# Mutating a minibinder against the flagellar protein FlgN

The target, flagellar biosynthesis protein FlgN from Photobacterium: MSNHSAAIKQLLTELSRDVKGYQQLSAKLKQQHQLLANRDSRTLPALNDELNALMGDLYRHAQQRTQVLEKMGLSPDDSGMQRLFKALPATLGQQGQQLWQQLFQLTQECQELNNQNGRLLARHKQMIDKLLKPEQQYCYGPGI

The starting binder, 63 residues long: MTRKEFKEKMKKFEKQYKELKKLAKEVKEGIKNAPKEVKEFFLNILANLILAVPVYALIDLAI

This is the structural model for those sequences.
Amino acid sequence: MSNHSAAIKQLLTELSRDVKGYQQLSAKLKQQHQLLANRDSRTLPALNDELNALMGDLYRHAQQRTQVLEKMGLSPDDSGMQRLFKALPATLGQQGQQLWQQLFQLTQECQELNNQNGRLLARHKQMIDKLLKPEQQYCYGPGI
Amino acid sequence: MTRKEFKEKMKKFEKQYKELKKLAKEVKEGIKNAPKEVKEFFLNILANLILAVPVYALIDLAI
Repeated sequence: MSNHSAAIKQLLTELSRDVKGYQQLSAKLKQQHQLLANRDSRTLPALNDELNALMGDLYRHAQQRTQVLEKMGLSPDDSGMQRLFKALPATLGQQGQQLWQQLFQLTQECQELNNQNGRLLARHKQMIDKLLKPEQQYCYGPGI
Repeated sequence: MTRKEFKEKMKKFEKQYKELKKLAKEVKEGIKNAPKEVKEFFLNILANLILAVPVYALIDLAI
């Protein structure tokens, strides 16, 4: 078997694993939202540790994927992935495309959940700032 | 909570803050040549995790 055949199968296997990892990230970001809304300061640090570990794993997997594409002479982006899938036998190409599409959808979902958590966290920071600096409660800035 | 319990809790928050900052640095330095969208995804989520540590340390102590 060629080195490209083994590398392709490894990449597809890792895409499937990463779909599950981003599903876990989405679930943990939903949990973070709930804990922020309830101001659960006892549970939130443990969840943040889990998020940090999961983020590290997912980042390193994305970095490895970039390296695989570069070894194949492909751009390390969506264009390179699309070229790879087009070069595969139809069944593997369709499987890879479905996993890649699912991964994109999950990353968009995680980004939106993170934006929601960031807005809630900013409100909590404003509350703390007002407790520490009462004169700032008259802030009239845009978007506040 | 005792003085010992307070110091231990603050040390845990400090450690968590440092670990999150370490990962953010790794993302920033390890993917300089990677797509901007990948870098921004991880850094945006890490920024919120990093911000959450001091906010929740203060909420835990004040409220």

The site is largely helical. The binder's first helix follows the target from P45 to Q63, while its second lies across nonpolar target residues such as L25, M55, L121 and I128, with polar N114 among them. All structures here are computed, so every binding outcome is a prediction and not a measurement.

Each round mutates the parent sequence, meaning the best binder so far. Residues belong to the binder unless marked as the target's.

## Round 1

Q: What does V55I do in the second helix?

A: Predicted affinity decreases sharply. V55 rests against target L121 and K125. Isoleucine adds just one carbon, yet the variant has no reliable modeled placement, and the contacts do not explain why.

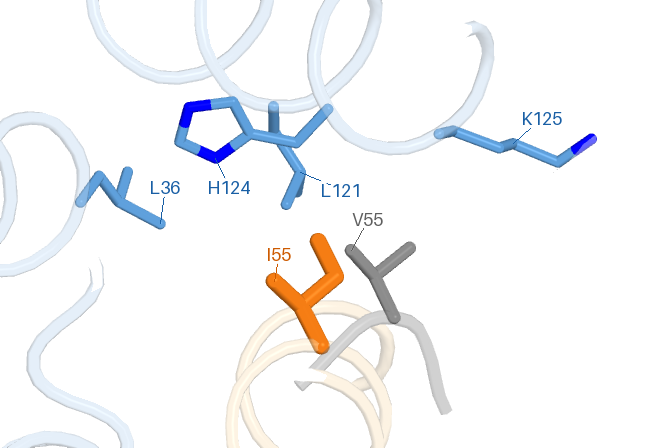
V55I overlaid on the parent's pose, with the old side chain gray, the new one orange and target L36, L121, H124 and K125 blue. These views use one predicted model apiece and draw its polar contacts as dashes; the discussion ignores those that don't recur across predictions.

## Round 2

Q: How does F42V + I59S, at opposite ends of the second helix, fare?

A: It is predicted to bind far worse. F42 lies against target M55, L58 and Y59, and I59 against target H124 and I128. Both mutations remove nonpolar surface, which may be why no convincing complex emerges, but their effects cannot be separated.

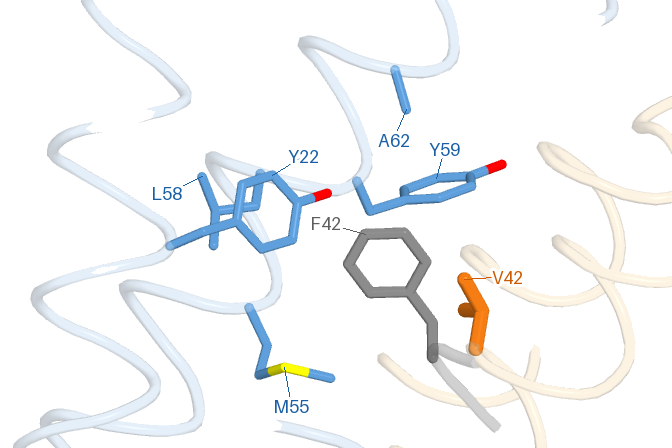
F42V overlaid on the parent's pose near target M55, L58 and Y59.

## Round 3

Q: What follows from F42E + I45Y?

A: A large predicted loss follows, with no dependable pose. F42 and I45 share target M55, and I45 also meets target L29 and N114. Burying a charge in this mostly nonpolar patch could be costly, as could fitting in a bulky tyrosine.

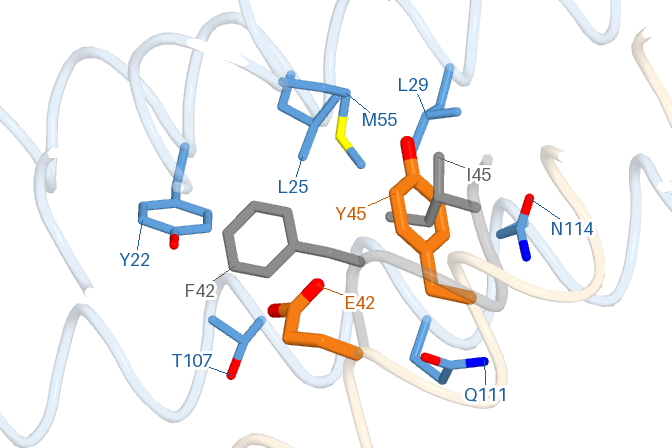
F42E + I45Y overlaid on the parent's pose near target L25, L29, M55 and N114.

## Round 4

Q: What happens with A52S, midway along the second helix?

A: Predicted affinity increases greatly, and A52S enters the parent sequence. Serine keeps alanine's contact with target L121 and adds a hydrogen bond to target N48, which binder Q16 now also touches. The small hydroxyl probably satisfies a polar neighbor without disturbing the packing.

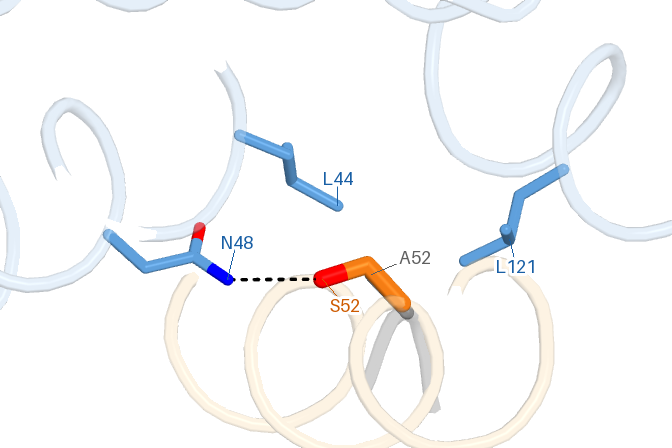
A52S beside target L44, N48 and L121.

## Round 5

Q: How does F42L perform alone?

A: It underperforms badly in silico. Leucine is still hydrophobic, but the variant cannot be placed with confidence. The surface formed by target M55, L58 and Y59 seems to call for phenylalanine's broad, flat ring.

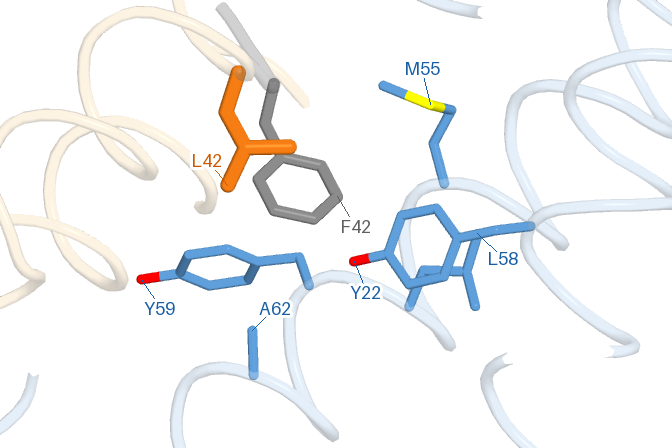
F42L overlaid on the parent's pose near target M55, L58 and Y59.

## Round 6

Q: What does K9Q + I31V do in the first helix?

A: The variant is predicted to bind better, and both mutations are kept. K9 has no lasting target contact, whereas Q9 hydrogen-bonds to the backbone of target S41. In the parent, I31 touches target Y59; the shorter valine meets target Q63, and the backbone of binder V27 gains a hydrogen bond to target Y59. Either mutation could be responsible.

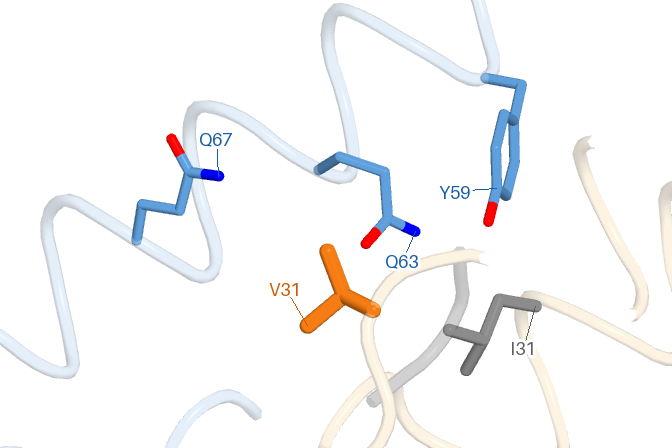
I31V beside target Y59, Q63 and Q67.

## Round 7

Q: What is the effect of Y56D, late in the second helix?

A: Predicted affinity decreases steeply. Y56 nestles among target L36, R39, S41, L44, L121 and H124, hydrogen-bonding to target H124 and the backbone of target L36. Short, charged aspartate probably cannot fill that space or span those partners, and no credible pose results.

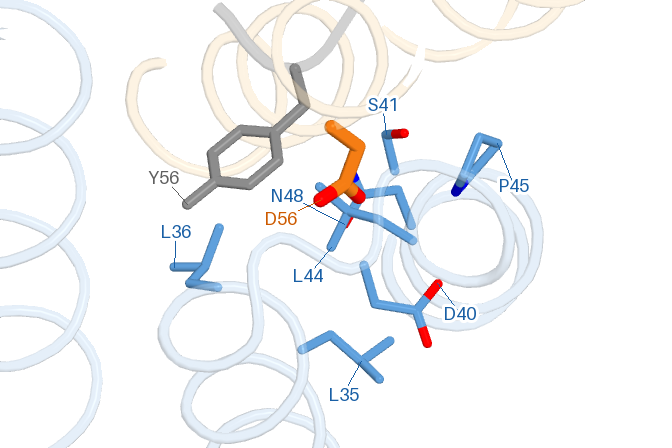
Y56D overlaid on the parent's pose near target L36, D40, S41 and L44.

## Round 8

Q: And the combination F41Q + Y56D?

A: It too is predicted to bind much more weakly, with no trustworthy pose. Besides the tyrosine, it removes a ring that contacts target Y22, L25, T107, C110 and Q111. Since Y56D alone brings a large predicted loss, the cost of F41Q is unknown.

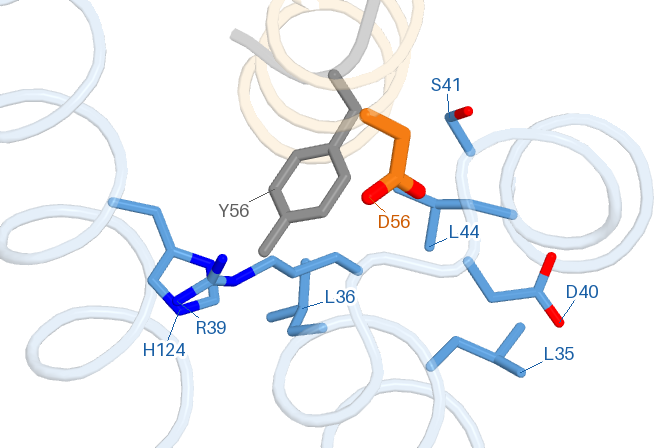
Y56D overlaid on the parent's pose near target L36, R39, S41 and H124.

## Round 9

Q: How does I45F compare with the parent sequence?

A: It shows a large predicted loss. Phenylalanine keeps isoleucine's contacts with target L29 and M55 and reaches target L25 and L51, but leaves target N114. Despite a few new contacts elsewhere, binder L23 loses target N52 and G56, and binder V27 loses its hydrogen bond. The ring may shift how the first helix sits.

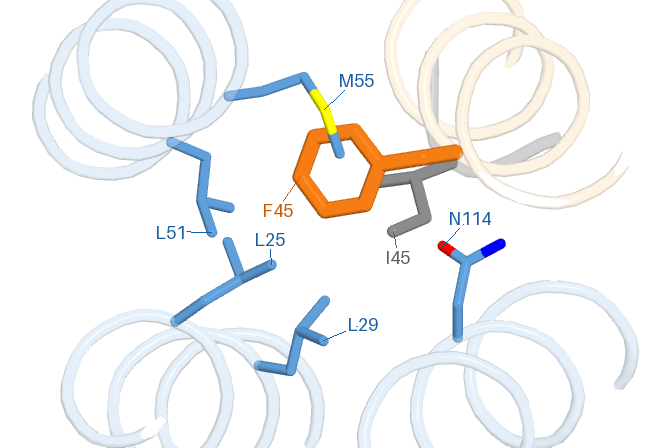
I45F among target L25, L29, L51, M55 and N114.

## Round 10

Q: What comes of E26P, within the first helix?

A: The variant is predicted to bind far worse. E26 forms a salt bridge with target R60, while proline finds no stable partner. Proline also lacks the backbone NH that a helix uses, so distortion may explain why binder F13 and Q16 both release target P45.

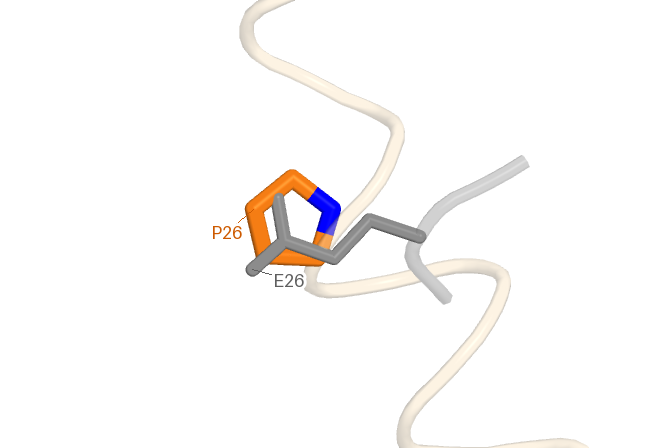
E26P, with the old binder overlaid on the new pose and no target residue near enough to draw.

## Round 11

Q: What does V31L + N33G do where the first helix meets the loop?

A: Predicted affinity increases, and both mutations are carried forward. Valine touches only target Q63, whereas the longer leucine spans target Y59 and Q63. Position 33 merely grazes the target before and after, though glycine may ease the turn. The backbones of binder E26 and G30 gain hydrogen bonds to target Y59 and Q63 respectively, as that of binder V27 loses one. Neither mutation can take sole credit.

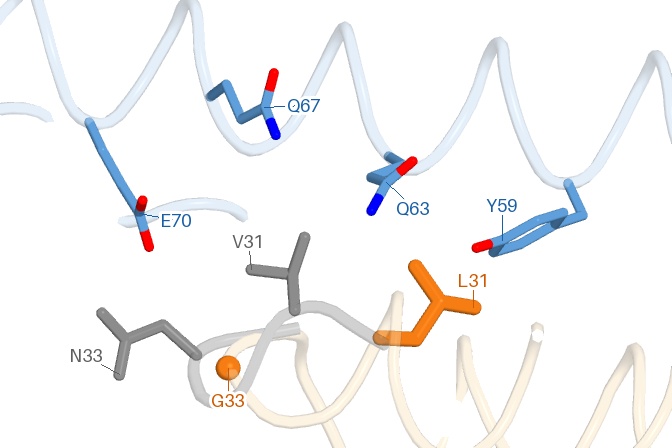
V31L + N33G near target Y59, Q63, Q67 and E70.

## Round 12

Q: How does V55I fare in the current parent sequence?

A: Predicted affinity is essentially unchanged, so valine stays. Isoleucine retains target L121 and K125 but loses target H124, and binder L51 slips off target K125. The contrast with round 1 suggests that this mutation's cost depends on the rest of the binder.

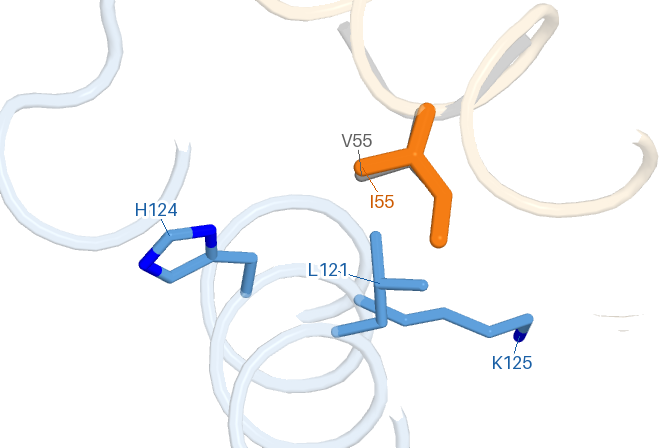
V55I beside target L121, H124 and K125.

## Round 13

Q: What about F13Y + V55I, one mutation in each helix?

A: The pair performs about like the parent in silico and is not kept. Tyrosine preserves the ring's contact with target P45 and adds a hydrogen bond to the backbone of target S41, while I55 packs as in round 12. The extra bond may only repay the cost of taking a hydroxyl out of water.

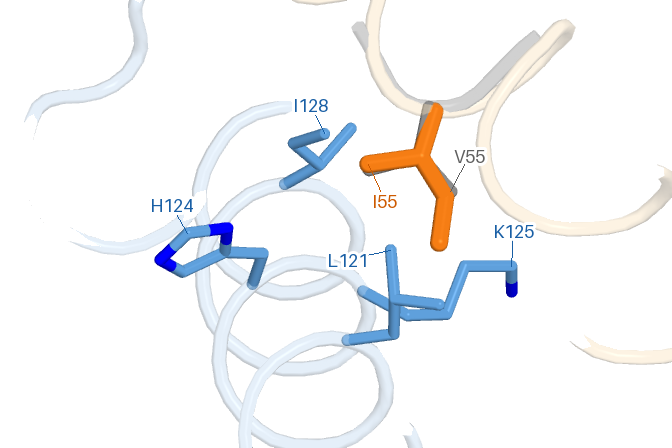
V55I near target L121, H124, K125 and I128.

## Round 14

Q: What results from P54I + D60E in the second helix?

A: There is no clear predicted gain or loss, and the parent stands. Neither residue at position 54 holds a target contact, and glutamate keeps aspartate's hydrogen bond to target S41. Binder E5 gains a salt bridge with target R42, but binder L23 and L51 lose some packing.

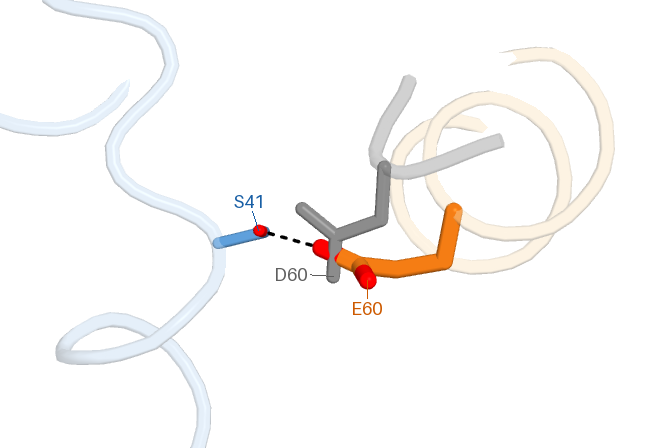
D60E beside target S41.

## Round 15

Q: What does F41Y do early in the second helix?

A: It causes a large predicted loss and leaves the pose uncertain. F41 fits among target Y22, L25, T107, C110 and Q111. Tyrosine differs only by a hydroxyl, so this pocket probably lacks either the room or a well-placed partner for it.

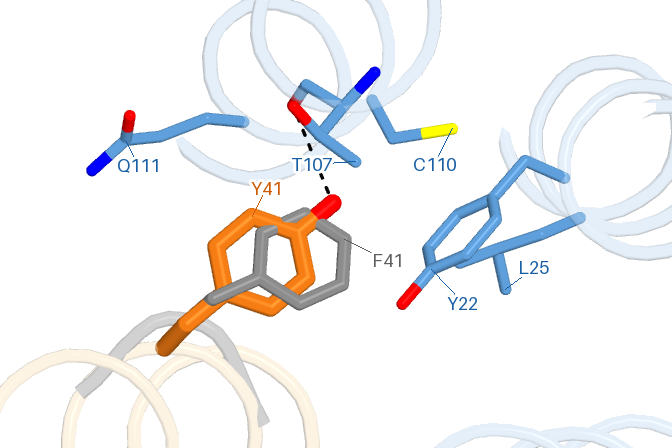
F41Y overlaid on the parent's pose among target Y22, L25, T107, C110 and Q111.

## Round 16

Q: How does G30I + A34L, around the start of the loop, perform?

A: It underperforms heavily in silico. I30 lies against target Y59 and Q63 but lacks glycine's backbone hydrogen bond to the latter, and L34 presses on target T66, which alanine only brushes. Meanwhile binder L23 loses target M55 and G56, and binder E26 loses its backbone hydrogen bond. Added bulk at either position may prop the first helix away.

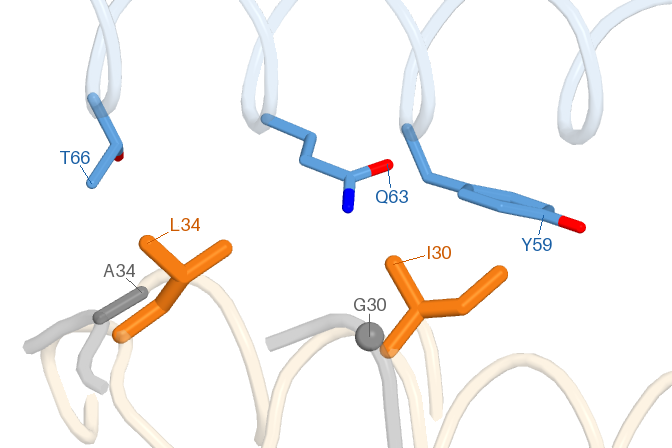
G30I + A34L beside target Y59, Q63 and T66.

## Round 17

Q: What is the outcome of F42M + I59Q?

A: Predicted affinity decreases greatly. Methionine still touches target M55, L58 and Y59 but misses target A62, and position 59 trades target I128 for target R39. Binder Y56 also loses its hydrogen bond to the backbone of target L36. Poorer nonpolar packing at either mutated site is a plausible cause.

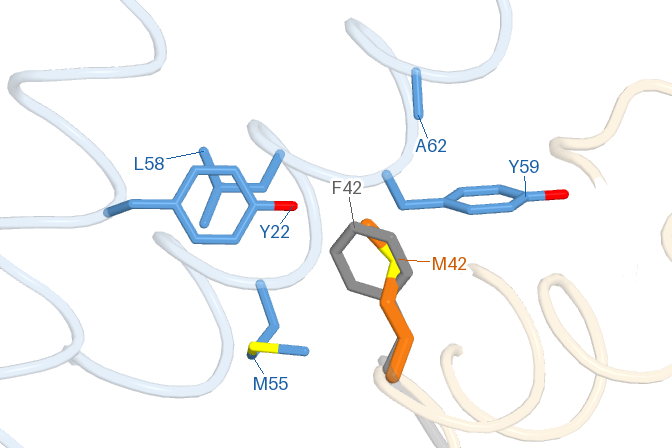
F42M near target M55, L58, Y59 and A62.

## Round 18

Q: What happens with N48Q + P54I in the second helix?

A: The variant is predicted to bind far more weakly. Binder N48 hydrogen-bonds to both the backbone and side chain of target N114. The longer glutamine bonds to target Q32 and N114 but loses the backbone bond, and binder E26, G30 and L31 lose contacts too. P54I is tolerated alongside D60E in round 14, which points toward N48Q without isolating it.

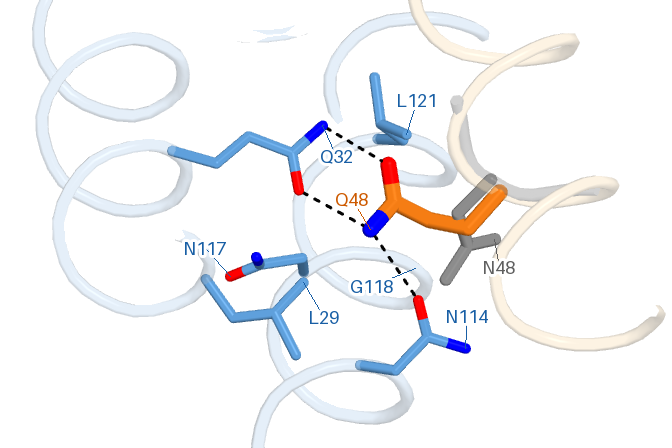
N48Q near target Q32, N114 and N117.

## The resulting design

The best design comes from round 11. It carries K9Q + I31L + N33G + A52S and is predicted to bind far more tightly than the start.

Its sequence: MTRKEFKEQMKKFEKQYKELKKLAKEVKEGLKGAPKEVKEFFLNILANLILSVPVYALIDLAI

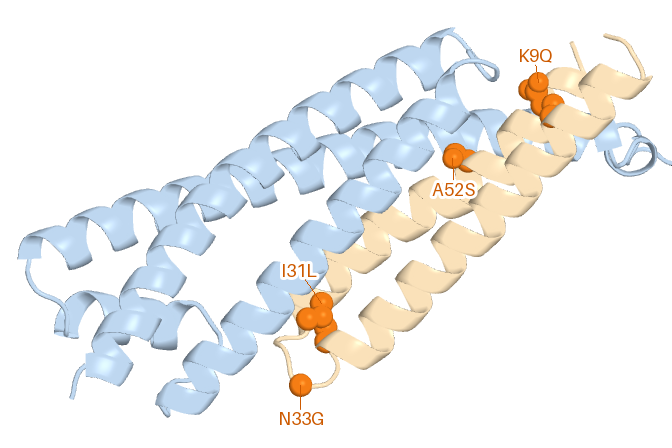
The final complex, with the target pale blue, the binder pale orange and side chains that differ from the start as orange spheres.

## What this target wants from a binder

The predictions favor a second helix anchored by aromatic rings: F41 near target Y22 and L25, F42 against target M55, L58 and Y59, and Y56 between target L36 and H124. They favor isoleucine over a ring at position 45. I59 covers target I128, though its contribution is never tested alone.

Among these anchors, short polar side chains are preferred: serine at 52 to reach target N48, and probably asparagine at binder position 48 to pair with target N114. On the first helix and loop, Q9, L31 and G33 accompany predicted gains, each as part of a pair.

The predictions argue against replacing the anchor rings, even with something as similar as tyrosine at 41 or leucine at 42. They also disfavor proline at 26 and enlarging positions 30 and 34 together, both of which cost the first helix some of its modeled contacts with the target.